# Mutating a minibinder against a TetR family domain

The target is a TetR family transcriptional regulator C-terminal domain-containing protein from Bacillota: MEKQNLFVNKIDFEEFINFALQLLPLDKEREIEFVAWTALVNKSLSNEDMRKVAHDNLLKNYEGIKQVFKLMVDSGIFKATLDINKSTNEFYSFLEGLSQHSLLLRDYYNDKLLKDLVERFVKSNYLDKDLNN

The starting binder has 64 residues in three helices: MRKPSGLFEPIYDLVEDKKDSLTPEQIDAIDELIEEALEDIEENGVNPDAIEDFFDKVLDIVNA

A model of the two together, with the target as the first chain:
């Protein structure tokens, strides 16, 4: 989940949406990774070593997403007033839930719906509409 | 050792956390389990139960 977070200076809205979509299980490789993640999470409920590993993996992913949020706020595309930590946790939780539902309800969650839901969530919560208007 | 995708990153993290207590034989056995898991995924697709069984085998080696 933390790969491809190497942005040079600045990203625009569409690049952020594409970054977010790469975190969803929309291809075979990401689906395999998400299924393995769910197995890890299940094992972590009863095993301390796996719990530590799952915890550390979550923190790595959180830090990766947080860096992208900082770029979007610094660029003025996202609201300057965002609580970056709270927003990062919110967005990561949203993507995790969307990932689970997308695999369980495959006929309903096609690629276009997933993109629309991510775009709506970002526009409603993070995008600086006052500056763009 | 194969460069990990996200699938095996947790296992590599576990091995790194335990490296001072693992023998070269234990590390080799874990590498073999990873290769077997990759072959199984390539042939049969991903299965959560199979992944949990793989984790159990790795844990058995680590805790031996």
């Amino acid at each position: 989940m933390e790969k491809q977070n190497l942005f040079v200076n600045k990203i625009d809205f569409e690049e952020f949406i594409n970054f977010a979509l790469q975190l969803l299980p929309l291809d075979k490789e990401r689906e395999i990774e998400f299924v393995a993640w769910t197995a890890l999470v299940n094992k972590s409920l009863s095993n301390e070593d796996m719990r530590k590993v799952a915890h550390d993996n979550l923190l790595k992913n959180y830090e990766g997403i947080k860096q992208v949020f900082k770029l979007m706020v610094d660029s003025g595309i996202f609201k300057a007033t965002l609580d970056i930590n709270k927003s990062t946790n919110e967005f990561y939780s949203f993507l995790e839930g969307l990932s689970q539902h997308s695999l369980l309800l495959r006929d309903y969650y096609n690629d276009k719906l997933l993109k629309d839901l991510v775009e709506r969530f970002v526009k409603s919560n993070y995008l600086d509409k006052d500056l763009n208007n | 050792m194969r460069k990990p995708s996200g699938l095996f990153e947790p296992i590599y993290d576990l091995v790194e956390d335990k490296k001072d207590s693992l023998t070269p034989e234990q590390i080799d056995a874990i590498d073999e389990l990873i290769e077997e898991a990759l072959e199984d995924i390539e042939e049969n697709g991903v299965n959560p139960d199979a992944i949990e069984d793989f984790f159990d085998k790795v844990l058995d080696i680590v805790n031996a």

The site is mostly helical. Target Ile32, Val35, Ala36, Ala39, Leu40, Met50 and Val53 offer a hydrophobic surface, met mainly by the binder's first and third helices, while target Lys43, Asp49, Lys52 and Lys60 form salt bridges with the binder.

All structures and binding outcomes here are computed, not measured. Each step mutates the running best, initially the starting binder.

## 1. F55L and D56I

Together, F55L and D56I are a predicted setback. In the binder's third helix, Phe55 rests on target Ala39, Leu40 and Met50, and Asp56 pairs with target Lys43. The variant cannot be placed reliably; losing the ring, the charge or both may be responsible.

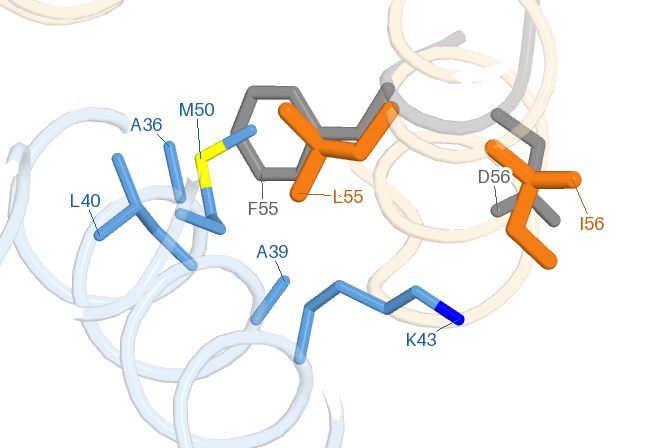
F55L and D56I near target Ala39, Leu40, Lys43 and Met50, with old side chains gray, new ones orange and target residues blue. These views use one predicted model apiece and draw its polar contacts as dashes; the text counts only contacts that most of the models share.

## 2. F55Q

Relative to the running best, F55Q is expected to bind worse. No dependable pose emerges. This mutation isolates binder Phe55, suggesting that a polar amide cannot replace its ring on the hydrophobic patch.

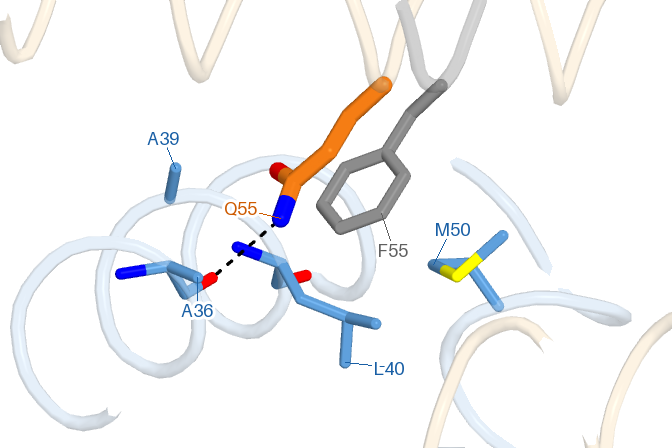
F55Q beside target Ala36, Ala39, Leu40 and Met50.

## 3. G6A, P10Y and D13E

For G6A, P10Y and D13E, the computed call is favorable, and all three first-helix mutations are kept. Binder Pro10 touches target Leu40 and Val53; the larger Tyr10 also reaches Ala36, Trp37 and Asn57. Binder Ala6 sits against target Glu33, which glycine only grazes. The longer Glu13 retains the binder's salt bridge to target Lys60 and adds a hydrogen bond to Asn57.

Elsewhere, binder Glu52 gains a bridge to target Lys43, while binder Glu9 loses one to target Lys60. Broader packing plausibly helps, but no mutation can be credited alone.

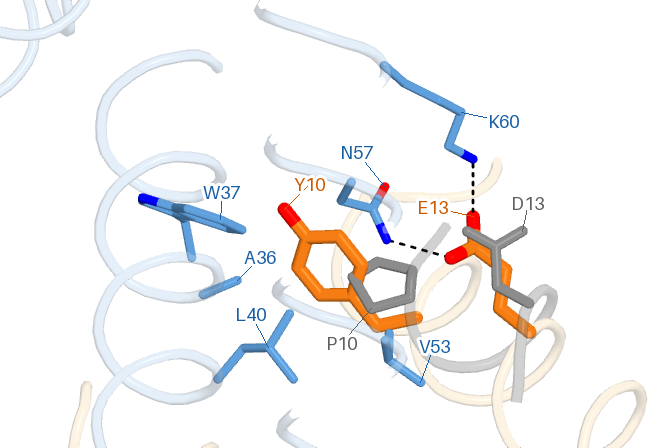
P10Y and D13E with target Trp37, Leu40, Val53, Asn57 and Lys60.

## 4. K3N, L14A and F55K

Carrying K3N, L14A and F55K, the binder is predicted to attach far less firmly, and its placement is uncertain. Its loop residue Lys3 has no steady contact, but its Leu14 touches target Asp49 and Val53. Alanine may give up that packing, while lysine at 55 brings charge to a largely hydrophobic patch.

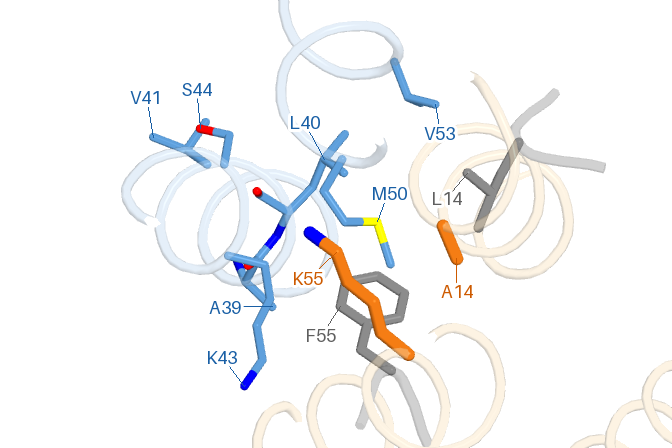
F55K and L14A, laid onto the earlier pose, near target Leu40, Lys43, Met50 and Val53.

## 5. L7Y and I51Y

L7Y with I51Y is modelled as a setback. Binder Tyr51 presses on target Ala36 and Ala39, which isoleucine only brushes, but binder position 7 loses its hold on target Ala36. Two bulky rings may fit poorly here.

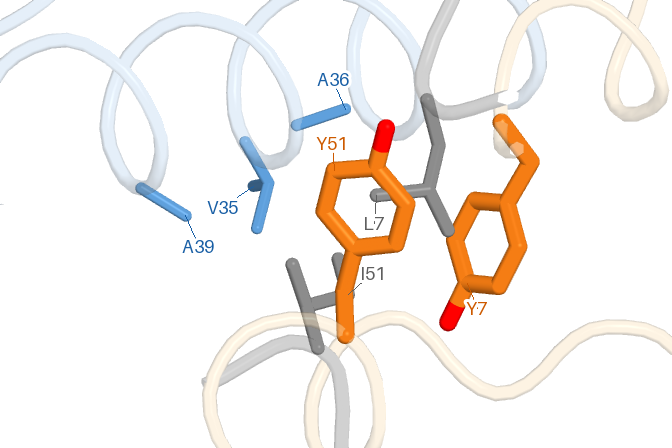
I51Y and L7Y with target Val35, Ala36 and Ala39.

## 6. E13R and L59I

Against the running best, E13R with L59I is expected to bind worse. Binder Arg13 loses the hydrogen bond to target Asn57 and faces Lys60 with a like charge. Binder Ile59 preserves leucine's contacts with target Asn47 and Met50, so charge reversal is the likelier cause.

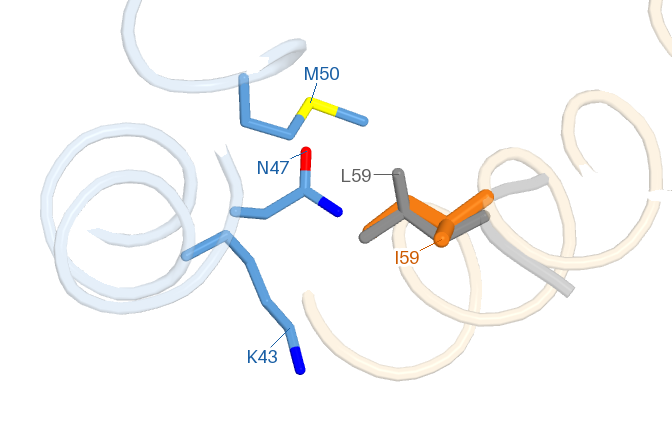
L59I beside target Lys43, Asn47 and Met50.

## 7. D17S, E52T and L59V

The prediction for D17S, E52T and L59V is unfavorable. Binder position 17 loses target Lys52, position 52 loses target Lys43, and position 59 loses target Asn47. The smaller side chains apparently fall short, and two salt bridges disappear.

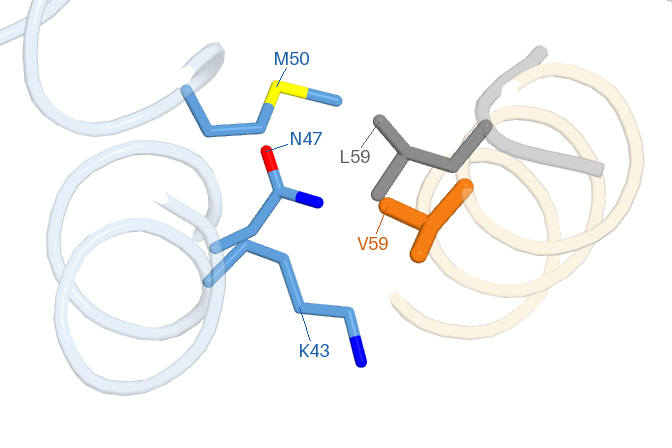
L59V beside target Lys43, Asn47 and Met50.

## 8. D17N and P48L

With D17N and P48L, the binder is predicted to attach more firmly, and both carry forward. Binder Asn17 still leans on target Lys52, giving up that salt bridge but also shedding a negative charge near target Asp56. Binder Leu48, like proline, touches target Val35. Reduced repulsion or the larger hydrophobic side chain could explain the gain.

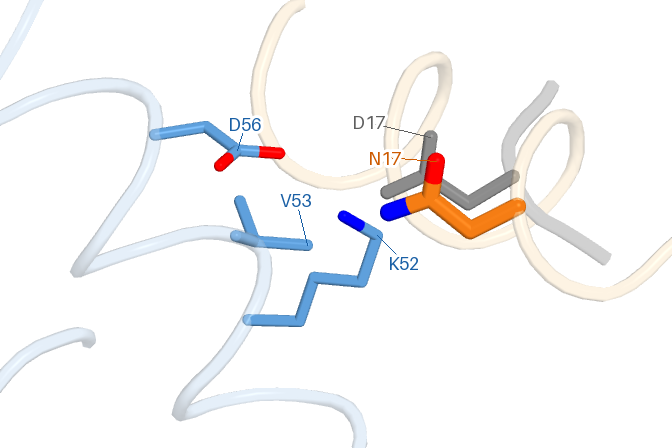
D17N with target Lys52, Val53 and Asp56.

## 9. R2K

R2K is a predicted improvement and is kept. Neither side chain in this binder loop steadily touches the target. Binder Leu48 newly reaches target Thr38, but the contacts do not explain why.

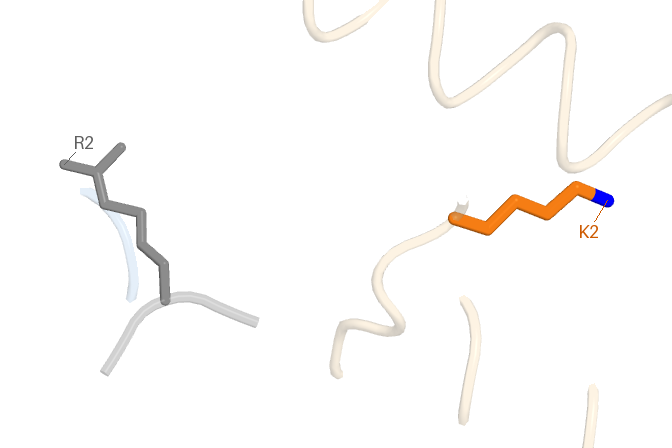
R2K, with the old binder laid onto the new pose and no target residue close enough to draw.

## 10. F8Q

Compared with the running best, F8Q is expected to bind better, so it stays. Neither residue at this first-helix position has a steady target contact. Binder Ile41, in the second helix, gains packing against target Ile32, so the benefit may be indirect.

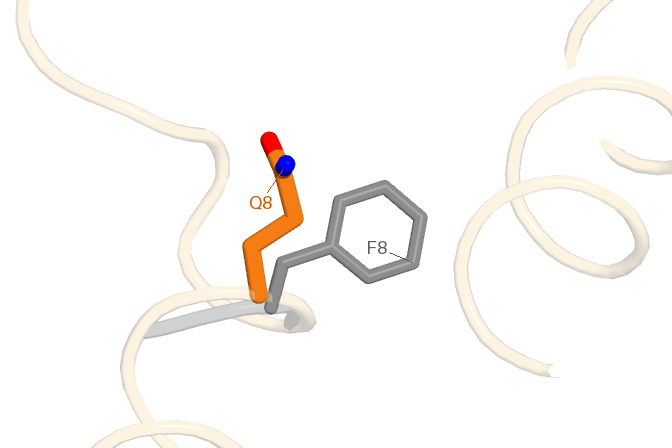
F8Q, with no target residue near enough to show.

## 11. E52D and V62A

For E52D and V62A, the computed call is unfavorable. In the running best, binder Glu52 now touches target Ala39 and hydrogen-bonds to Asn42; the shorter aspartate trades both for a salt bridge with target Lys43. Binder position 62 loses its faint contact with target Asp49. The new bridge seems insufficient compensation.

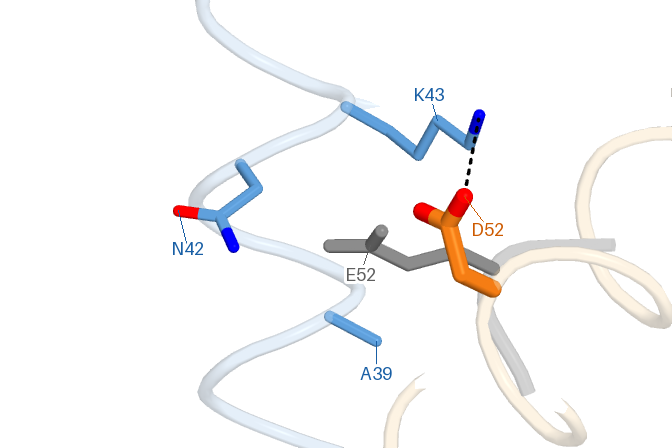
E52D with target Ala39, Asn42 and Lys43.

## 12. L7V

Carrying L7V, the binder is predicted to attach about as firmly, and Leu7 remains. Valine only skims target Ala36, where leucine packs, suggesting that this contact can loosen at little cost.

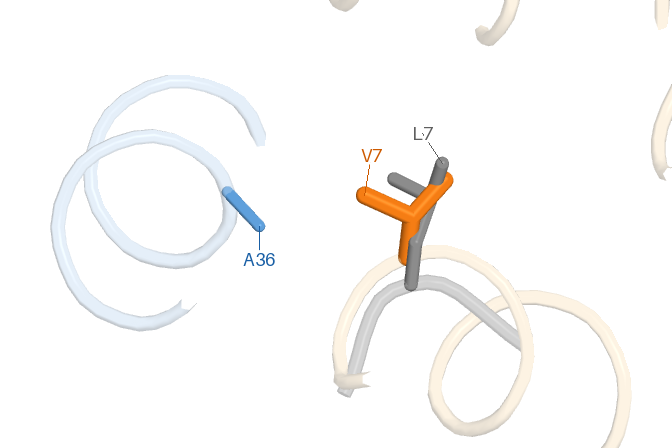
L7V beside target Ala36.

## 13. Y10R, N17S and D56K

Y10R, N17S and D56K are a large predicted setback, with no trustworthy pose. Arginine replaces the binder's broadly packed Tyr10, serine may miss target Lys52, and lysine turns the partner of target Lys43 positive. Any of these could contribute.

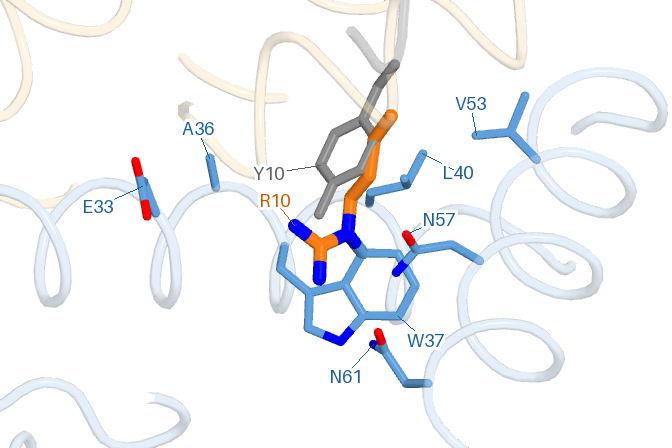
Y10R with target Ala36, Trp37, Leu40, Val53 and Asn57.

## 14. E13F and E52L

Relative to the running best, E13F with E52L is modelled to bind worse. Both new binder residues pack, Phe13 on target Val53 and Leu52 on target Ala39, Asn42 and Lys43. However, the glutamates' polar bonds to target Asn57, Lys60 and Asn42 vanish, and hydrophobic contact apparently cannot replace them.

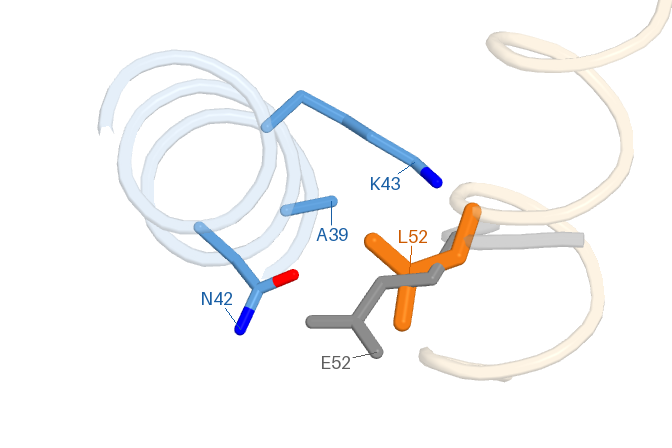
E52L with target Ala39, Asn42 and Lys43.

## 15. L59Q

The computed call on L59Q is neutral, so the binder keeps Leu59. Glutamine exchanges packing on target Asn47 and Met50 for hydrogen bonds to Asn47 and Asp49, seemingly an even trade.

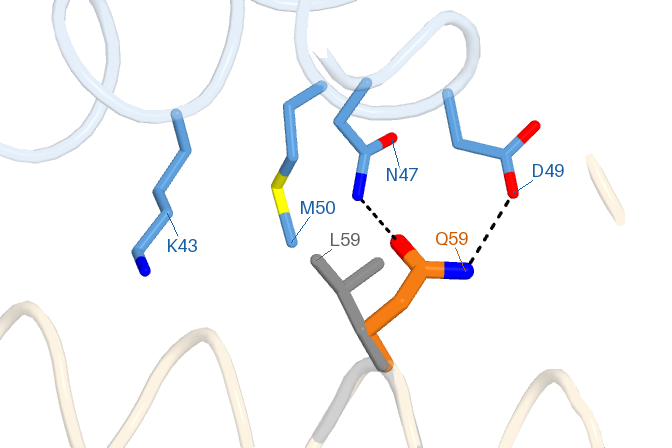
L59Q with target Asn47, Asp49 and Met50.

## 16. I51Q

With I51Q, the binder is expected to attach less firmly. Its Ile51 by now covers target Val35, Ala36 and Ala39, whereas glutamine retains only Ala36. These nonpolar side chains offer an amide no hydrogen bonds, which may explain the loss.

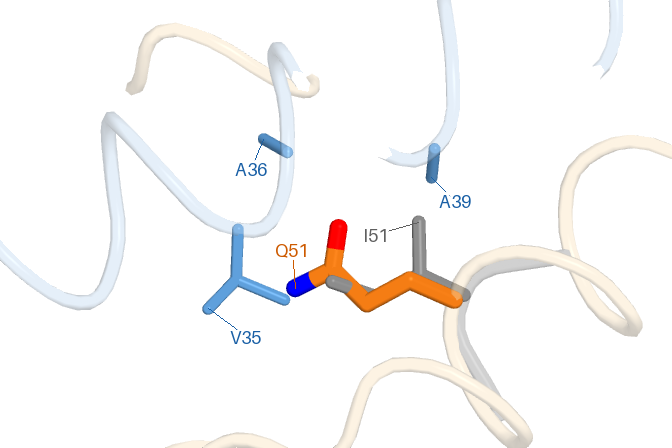
I51Q with target Val35, Ala36 and Ala39.

## 17. K18R, L48H and F55E

K18R, L48H and F55E are a large modelled setback, leaving the pose unresolved. Arginine preserves the charge that pairs with target Asp49. Histidine, however, brings polarity toward target Val35, Thr38 and Ala39, and glutamate replaces the binder's Phe55 ring with a charge, both plausible mismatches.

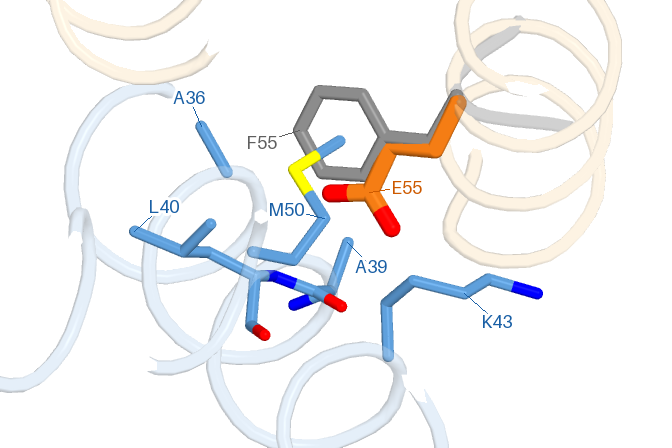
F55E, laid onto the earlier pose, near target Ala39, Leu40, Lys43 and Met50.

## 18. F55W

Against the running best, F55W is predicted to bind far worse. Tryptophan keeps target Ala39, Lys43 and Met50 but misses Leu40, and binder Leu14, Leu48 and Ile51 each lose a contact. The larger ring probably disturbs the fit of both helices.

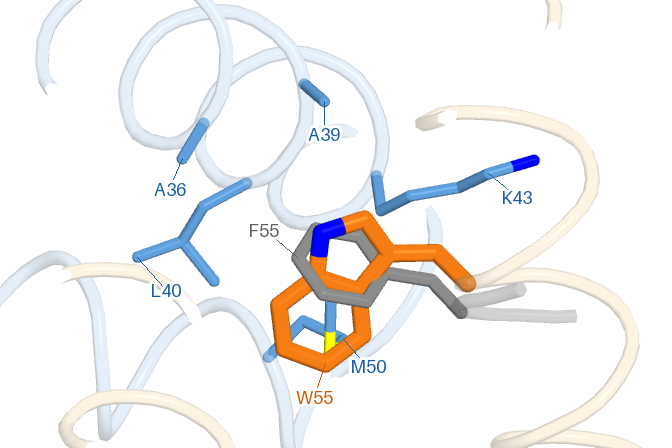
F55W with target Ala39, Leu40, Lys43 and Met50.

## What this target wants

The overall best comes from step 10 and is predicted to bind far better than the start. It carries R2K, G6A, F8Q, P10Y, D13E, D17N and P48L: MKKPSALQEYIYELVENKKDSLTPEQIDAIDELIEEALEDIEENGVNLDAIEDFFDKVLDIVNA

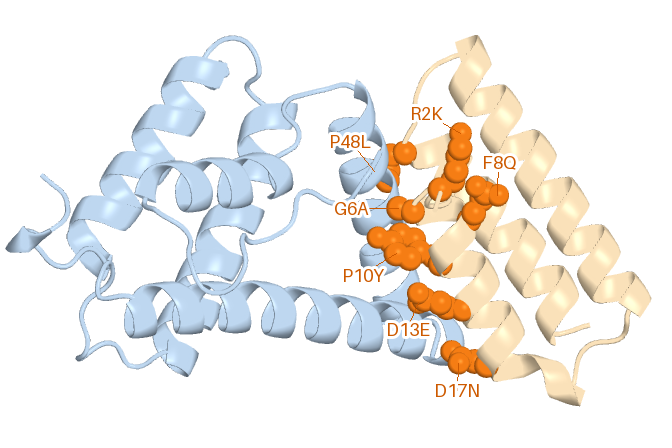
The final complex, with the target pale blue, the binder pale orange and side chains that differ from the start as orange spheres.

The predictions favor two binder rings against target Leu40: Phe55 and Tyr10. The evidence is clearest for Phe55, where every variant fares worse, including glutamine and tryptophan alone; Tyr10 changes only in combinations. They also favor hydrophobic binder residues, Ile51 and probably Leu48, over target Val35 and Ala39.

Around this core, the favored binder has polar side chains of suitable reach and charge: Glu13 for target Asn57 and Lys60, Glu52 for target Asn42, Asp56 for target Lys43, Lys18 for target Asp49, and neutral Asn17 near target Lys52 and Asp56. None of these is tested alone. Binder Lys2 and Gln8 help without steady target contact, while position 7 tolerates valine and position 59 glutamine.

The predictions argue against polar or oversized residues in the hydrophobic core, positive charges facing the target's lysines, and shortening the binder's interface glutamates or making them hydrophobic.